# Reshaping a minibinder against a DUF2190 protein

Our target is a DUF2190 domain-containing protein from Mycobacteriales, possibly a single domain of it. The site spans several strands and loops, with exposed hydrophobic side chains alongside an aspartate and a lysine.

Here is the target: MAAVTQVTQGGPKSFIPAEVILGGQLVEARTGGRVGVATADSVKVLGVALTDGQSPETAQGGTTVDAIGRPIINAMPIPTVVSVAYAGTETKVTYSAAATFGDKLVSTGSGKVGPAPVDATAAEIVGICTQPQGVAANAVGLIRIA

And here is our starting binder, a helical protein of 73 residues: MTPLERRGFDYLMRNFPEYREAFEKIARENGGEVSDEEIFELYLEWREARFGPDSMSFDHMAEMWLAEEANNQ

This is the structural model for those sequences.
């Protein structure tokens, strides 16, 4: 990110999902310039999805079969893009484990975060807990995305 | 809709019109009225049924969106 400081101002950036992504999930880079739900200890985290989305393939593959083999249409009524709040922003994310204000955070899978273990690498740190009272396990709280 | 829900709904539909298109289609297929309240109710009902309590609540997402909007003003 060498040059541009003034127009982080385009707002969050939109990406094509590689899979179903829910608003509030941490996302990571995937092949083809797509994004997916961040896996545990991801080193490719981009930020937090602002909206629900699905891959174009999931949207287009809307015919499957029911228990007796008849075709059904199951396309989900959500878009094929997501917007991602990324580095330098404060947003909300689900914590899989309790955290206190100032804790460094890592991806814990399923789009959630938790306190970084003492041996976490710098590349695994996805942000810092900015909820002044801390966040309980399985609760939503503030994060400043790194 | 509560005031927070209205602001969040407006943000969502303004920035991602695909949501309105999709849930309007569902509302029409159900034979019901097509209004903002109906679209919002269908979106929430679908999201809860499909993803359940593990998904972030709409209020939390609306708060995220309002904060993001303020950053970009």
């Amino acid at each position: 990110m060498a040059a541009v400081t003034q127009v982080t101002q385009g707002g969050p950036k939109s990406f094509i999902p590689a899979e179903v992504i829910l608003g509030g999930q941490l996302v990571e880079a995937r092949t083809g310039g797509r994004v997916g739900v961040a896996t545990a200890d991801s080193v490719k985290v981009l930020g937090v999805a602002l909206t629900d989305g699905q891959s174009p393939e999931t949207a287009q593959g809307g015919t499957t079969v029911d228990a007796i083999g008849r075709p059904i249409i199951n396309a989900m009524p959500i878009p094929t893009v997501v917007s991602v709040a990324y580095a330098g922003t404060e947003t909300k994310v689900t914590y899989s484990a309790a955290a206190t204000f100032g804790d460094k955070l890592v991806s814990t899978g399923s789009g959630k975060v938790g306190p970084a273990p003492v041996d976490a690498t710098a590349a695994e740190i996805v942000g810092i807990c900015t909820q002044p009272q801390g966040v309980a396990a399985n609760a939503v709280g503030l994060i400043r995305i790194a | 809709m509560t005031p927070l829900e209205r602001r969040g709904f407006d943000y969502l539909m303004r920035n991602f019109p695909e949501y309105r298109e999709a849930f309007e289609k569902i509302a029409r297929e159900n034979g019901g009225e097509v209004s903002d309240e109906e679209i919002f109710e269908l979106y929430l009902e679908w999201r809860e049924a499909r993803f359940g309590p593990d998904s972030m609540s709409f209020d939390h997402m609306a708060e995220m969106w309002l904060a993001e909007e303020a950053n970009n003003q």

Every structure and outcome we discuss is a computed prediction, untested at the bench.

We compare each mutant with the parent sequence, meaning the best design so far, and carry its changes forward only if it improves on that parent. Residues belong to the binder unless I assign them to the target.

## Glu30 and Asp60

With glutamate in place of Asn30 and aspartate in place of His60, predicted binding is about the same, so we keep neither. Position 30, in helix 2, makes no steady contact either way. In helix 4, Asp60 retains histidine's contact with target Val140 and adds a salt bridge to target Lys92. The charges match, yet the pair of changes brings no net gain.

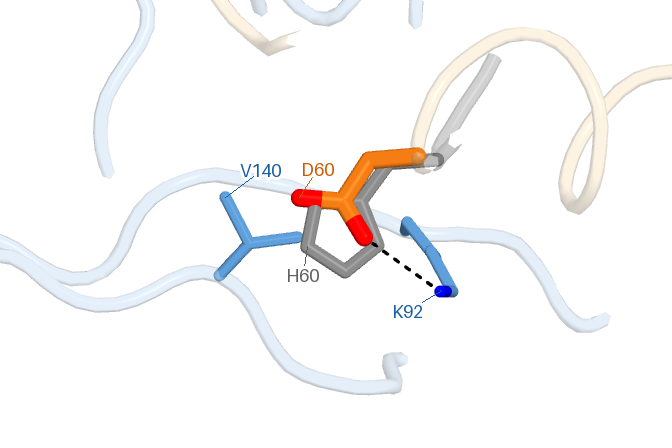
Aspartate in place of His60 near target Lys92 and Val140, with the old side chain gray, the new one orange and target residues blue. These views use one predicted model apiece and draw its polar contacts as dashes; the discussion ignores those that don't recur across predictions.

## Tyr46 and Pro56

Tyrosine in place of Trp46, with proline in place of Met56, gives a far poorer predicted binder. Trp46, in helix 3, lies against target Met76, Pro77 and Ile78, while Met56 reaches from a loop to target Gly24, Lys92, Val93 and Val140. The mutant cannot be placed reliably. Both replacements are smaller, so lost packing is plausible at either position.

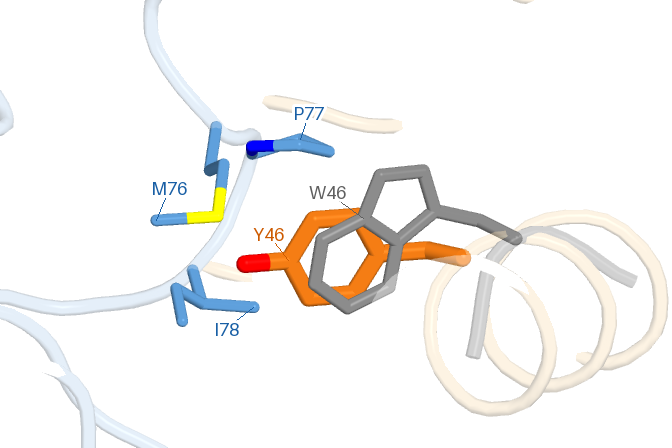
Tyrosine in place of Trp46, overlaid on the parent's pose beside target Met76, Pro77 and Ile78.

## Val61

Valine in place of Met61 is disfavored by the calculation. The methionine extends from helix 4 to target Gly23, and the mutant's binding geometry is uncertain. Short, branched valine may lack the reach, and it generally suits helices less well.

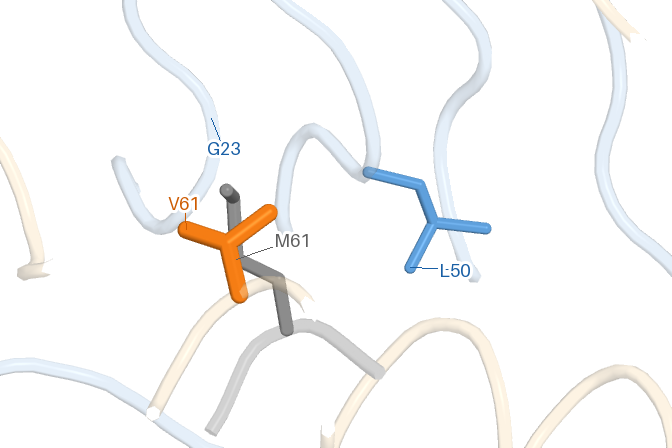
Valine in place of Met61, with target Gly23 and Leu50.

## Ser22 and Glu64

With serine in place of Ala22 and glutamate in place of Met64, the modelled interaction gets much weaker. In the parent sequence, Ala22 meets target Pro77 and Met64 meets target Leu50. We have no dependable pose afterward, but both changes bring polar groups to hydrophobic contacts, where shedding water could be costly.

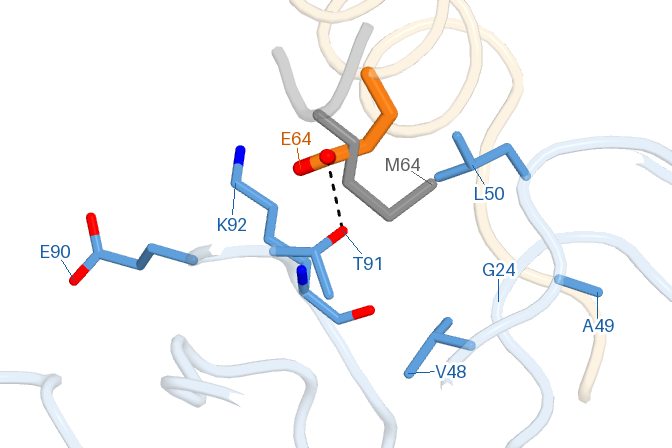
Glutamate in place of Met64, with target residues including Leu50, Glu90 and Lys92.

## Arg12 and Met72

Arginine in place of Leu12, with methionine in place of Asn72, is expected to reduce affinity. Leu12, in helix 1, only grazes target Thr51, and Asn72, in the tail, brushes target Gly11 and Pro12. The mutant's placement is uncertain, and such faint contacts do not explain the loss.

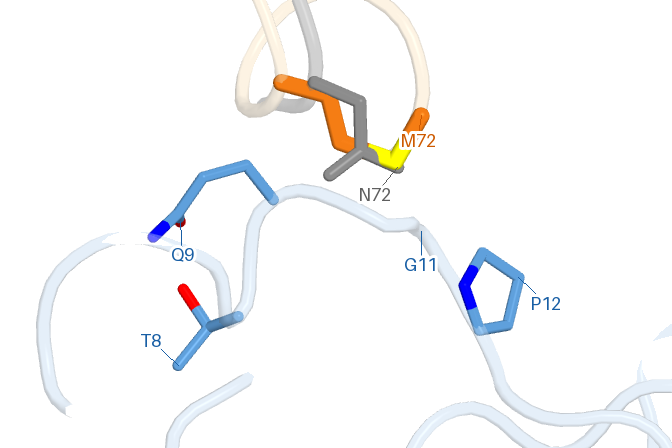
Methionine in place of Asn72, overlaid on the parent's pose near target Gly11 and Pro12.

## Leu51

Leucine in place of Phe51 makes a poorer predicted binder. The phenylalanine, in helix 3, rests on target Val20 and Leu22. No trustworthy complex emerges for the mutant, but leucine is also hydrophobic, which suggests that the ring's size or shape matters.

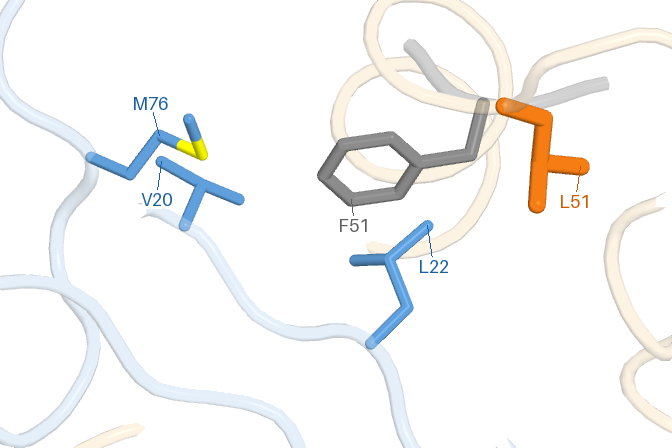
Leucine in place of Phe51, with target Val20, Leu22 and Met76.

## Asn65

With asparagine in place of Trp65, the modelled interaction gets weaker. This helix 4 tryptophan hydrogen-bonds to the backbone of target Leu50 while covering target Leu50 and Thr51. The new arrangement is unresolved. Asparagine can donate a hydrogen bond too, but probably cannot supply the same reach and surface.

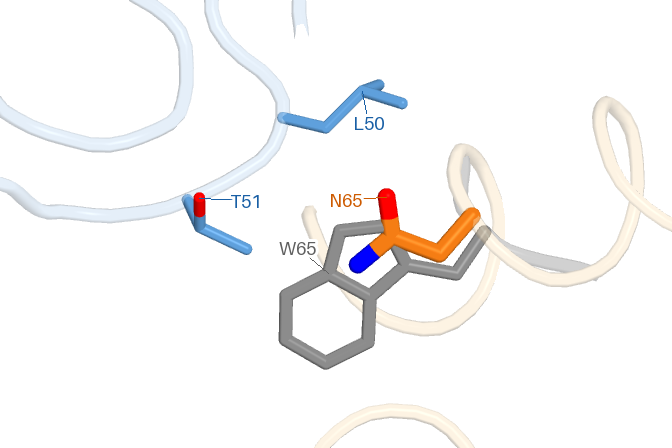
Asparagine in place of Trp65, overlaid on the parent's pose beside target Leu50 and Thr51.

## Asp18 and Arg43

Aspartate in place of Glu18, with arginine in place of Tyr43, is strongly disfavored by the calculation. Glu18, in helix 2, leans on target Pro79, and Tyr43, in helix 3, just reaches target Asp52. You might expect arginine to pair with that acid, but we get no reliable pose, and the old contacts leave this large loss unexplained.

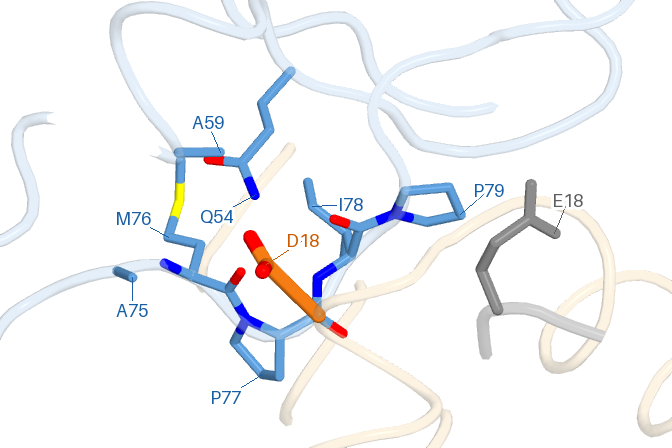
Aspartate in place of Glu18, overlaid on the parent's pose near the target loop from Ala75 to Pro79.

## Asp60 and Ala68

Aspartate in place of His60, now with alanine in place of Glu68, gives a better predicted binder. Asp60 again adds the salt bridge to target Lys92. Further along helix 4, position 68 exchanges packing on target Pro12 for a light touch on target Leu50, and Met64 gains contact with target Gly24.

Since Asp60 brings no gain alongside Glu30, the benefit may come from Ala68 or the combination, although neither change is tested alone. Both enter the parent sequence.

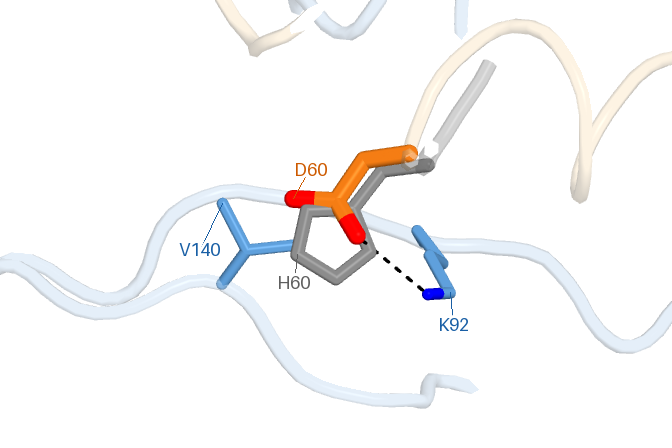
Aspartate in place of His60, with target Lys92 and Val140.

## Thr43 and Leu68

Threonine in place of Tyr43, with leucine in place of Ala68, is expected to reduce affinity. Leu68 sits more fully against target Leu50, while Thr43 loses tyrosine's marginal contact with target Asp52. The binder shifts, gaining a salt bridge from Asp54 to target Lys112 but separating Phe16 from target Pro79 and Trp65 from target Thr51. The new contacts apparently fail to repay those lost.

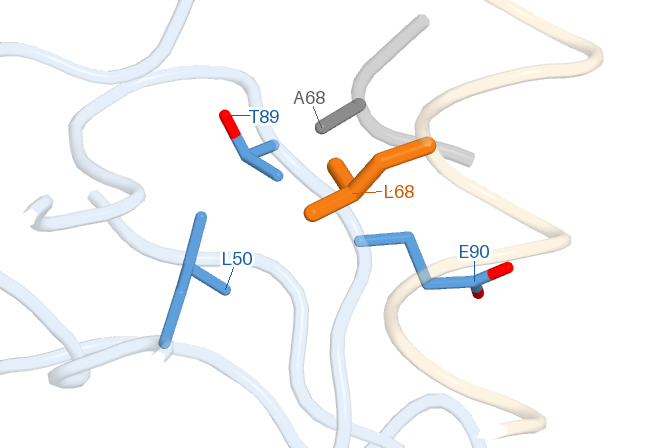
Leucine in place of Ala68, with target Leu50, Thr89 and Glu90.

## Trp16 and Glu50

With tryptophan in place of Phe16 and glutamate in place of Arg50, we get a poorer predicted binder. The larger ring at loop position 16 finds the same partners, target Thr51 and Pro79. In helix 3, position 50 goes from skimming target Asn74 and Ile78 to lying against target Met76. Trp65 loses target Thr51 again, which may contribute.

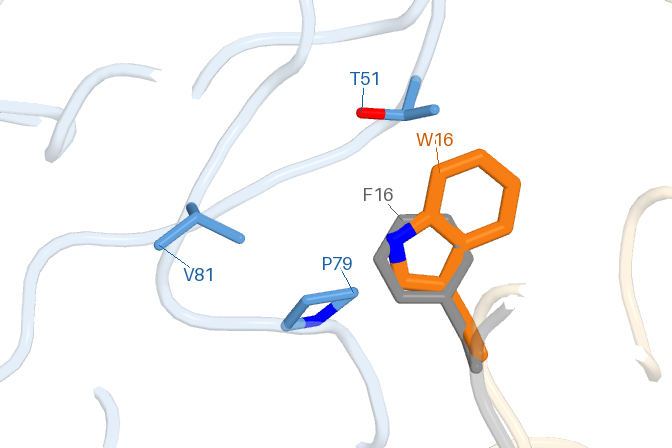
Tryptophan in place of Phe16, with target Thr51, Pro79 and Val81.

## Leu19 and Val26

Leucine in place of Tyr19, with valine in place of Ile26, is disfavored by the calculation. Both helix 2 side chains shrink and switch partners: position 19 from target Pro79 to Ile78, and position 26 from target Met76 to Ile73. Tyr43 gains a hydrogen bond to target Asp52, while Met64 loses target Lys92. Perhaps the smaller pair covers this target loop less well.

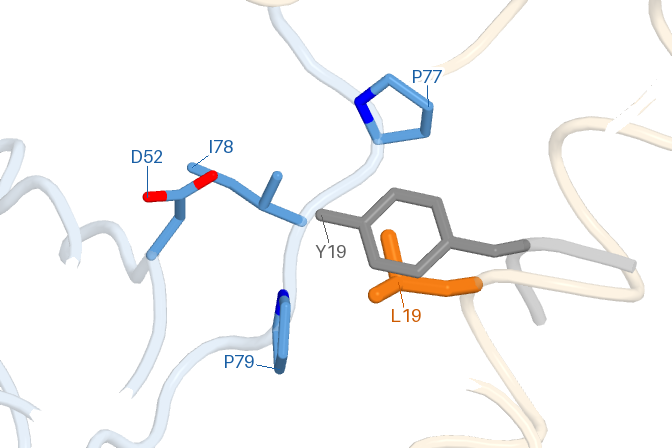
Leucine in place of Tyr19, with target Asp52, Pro77, Ile78 and Pro79.

## Met47 and Leu60

With methionine in place of Arg47 and leucine in place of Asp60, the modelled interaction gets far weaker. The parent has salt bridges from Arg47, in helix 3, to target Asp52 and from Asp60 to target Lys92. The mutant finds no convincing pose. Its neutral side chains presumably leave those target charges unpaired, though we cannot separate the two effects.

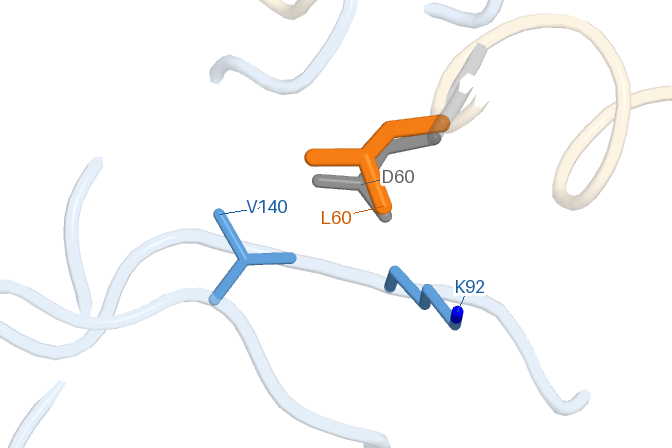
Leucine in place of Asp60, with target Lys92 and Val140.

## Glu22

Glutamate in place of Ala22 is expected to reduce affinity. In the current parent, this helix 2 alanine scarcely reaches target Met76 and Pro77. Glutamate does settle against that proline, while Met64 loses target Lys92. A charge beside this nonpolar surface may cost more than the added contact returns.

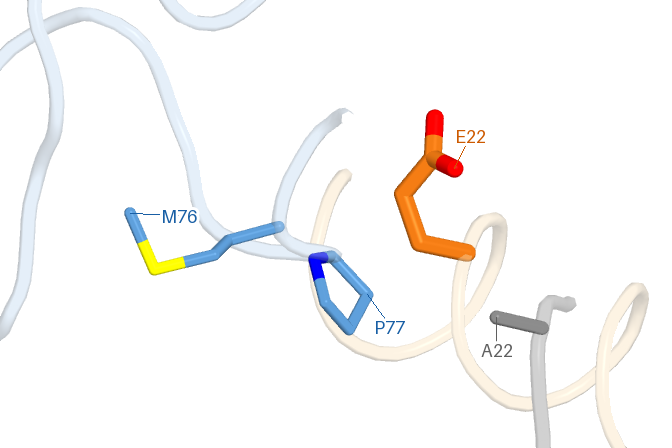
Glutamate in place of Ala22, with target Met76 and Pro77.

## Phe22

Phenylalanine in place of Ala22 makes a far better predicted binder. Where alanine hardly makes contact, the ring spreads across target Ala75, Met76 and Pro77. Tyr19 and Tyr43 also gain target Met76, although Trp46 gives up target Ile78.

Here a single change earns the credit. Compared with alanine and glutamate, a broad nonpolar face seems to fit this loop much better. Phe22 joins the parent sequence.

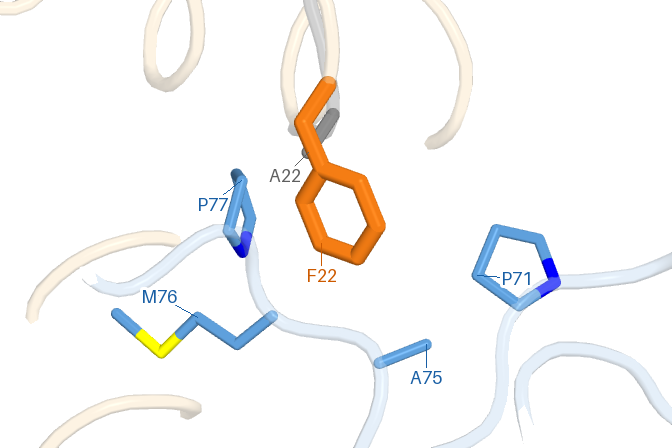
Phenylalanine in place of Ala22, with target Pro71, Ala75, Met76 and Pro77.

## Gln5 and Ala55

Glutamine in place of Glu5, with alanine in place of Ser55, is favored by the calculation. Position 5, in helix 1, has no lasting target contact, and loop position 55 only brushes target Leu22, before and after. The contacts do not explain the gain. We carry both changes forward.

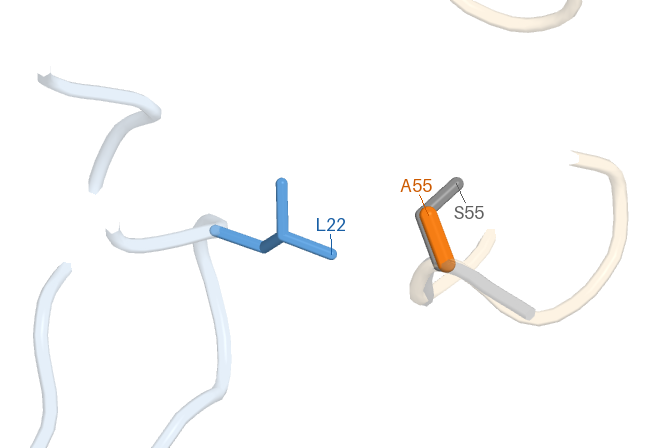
Alanine in place of Ser55, with target Leu22.

## Asp18 and Glu61

With aspartate in place of Glu18 and glutamate in place of Met61, the modelled interaction gets weaker. Position 18 keeps its contact with target Pro77. Position 61 trades packing on target Gly23 for a negative charge near target Asp52. Repulsion is a plausible cause, and a new contact between Ala68 and target Leu50 does not rescue the mutant.

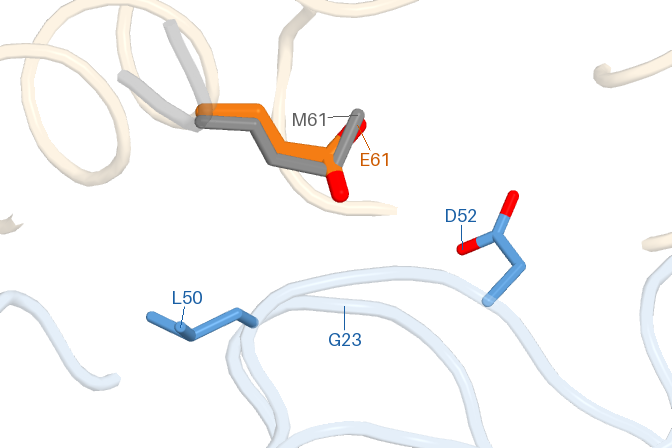
Glutamate in place of Met61, with target Gly23, Leu50 and Asp52.

## Tyr22 and Ile50

Tyrosine in place of Phe22, with isoleucine in place of Arg50, is expected to reduce affinity sharply. Phe22 now covers target Asn74 through Pro77, whereas tyrosine retains only the proline. Position 50 moves from target Ile78 to Met76, and Tyr19 loses both of those partners, although Trp46 gains loop contacts. The added hydroxyl may be hard to bury, but Ile50 could also be responsible.

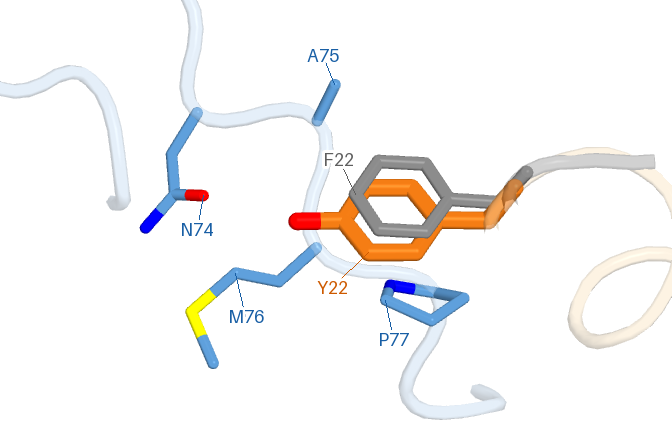
Tyrosine in place of Phe22, with target Asn74, Ala75, Met76 and Pro77.

## Tyr51 and Pro56

Tyrosine in place of Phe51, with proline in place of Met56, gives a far poorer predicted binder. Phe51 contacts target Val20, Leu22, Asp52 and Ile78, of which tyrosine keeps only Leu22. Pro56 loses target Lys92, the binder shifts, and Tyr19 leaves target Met76 through Ile78. Both Pro56 mutants fare badly, suggesting that proline suits this loop poorly, although each carries another change.

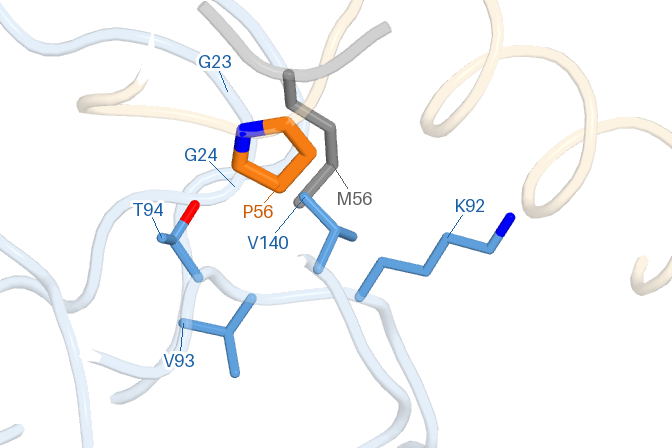
Proline in place of Met56, with target residues including Gly24, Lys92, Val93 and Val140.

## The resulting design and its interface

Our best design is this: MTPLQRRGFDYLMRNFPEYREFFEKIARENGGEVSDEEIFELYLEWREARFGPDAMSFDDMAEMWLAAEANNQ

It carries Gln5, Phe22, Ala55, Asp60 and Ala68. It is a far better predicted binder than the start, with a confidently modelled interface.

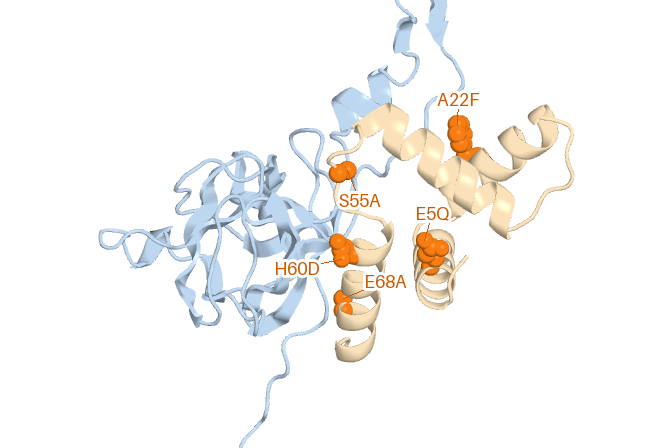
The final complex, with the target pale blue, the binder pale orange and side chains that differ from the start as orange spheres.

So what does this target want? The predictions most clearly favor a nonpolar aromatic at position 22, against the target loop from Asn74 to Pro77, with Tyr19 and Trp46 alongside. Single changes also support Phe51 on target Val20 and Leu22, a long neutral Met61 on target Gly23, and Trp65 bonded to the backbone of target Leu50.

Less directly, paired changes support flexible, hydrophobic methionines at 56 and 64, and complementary charges: Arg47 for target Asp52 and Asp60 for target Lys92. The calculations argue against shrinking the interface aromatics or putting an acid at 22. More tentatively, they disfavor acids at 61 and 64, tyrosine at 22 or 51, and proline at 56.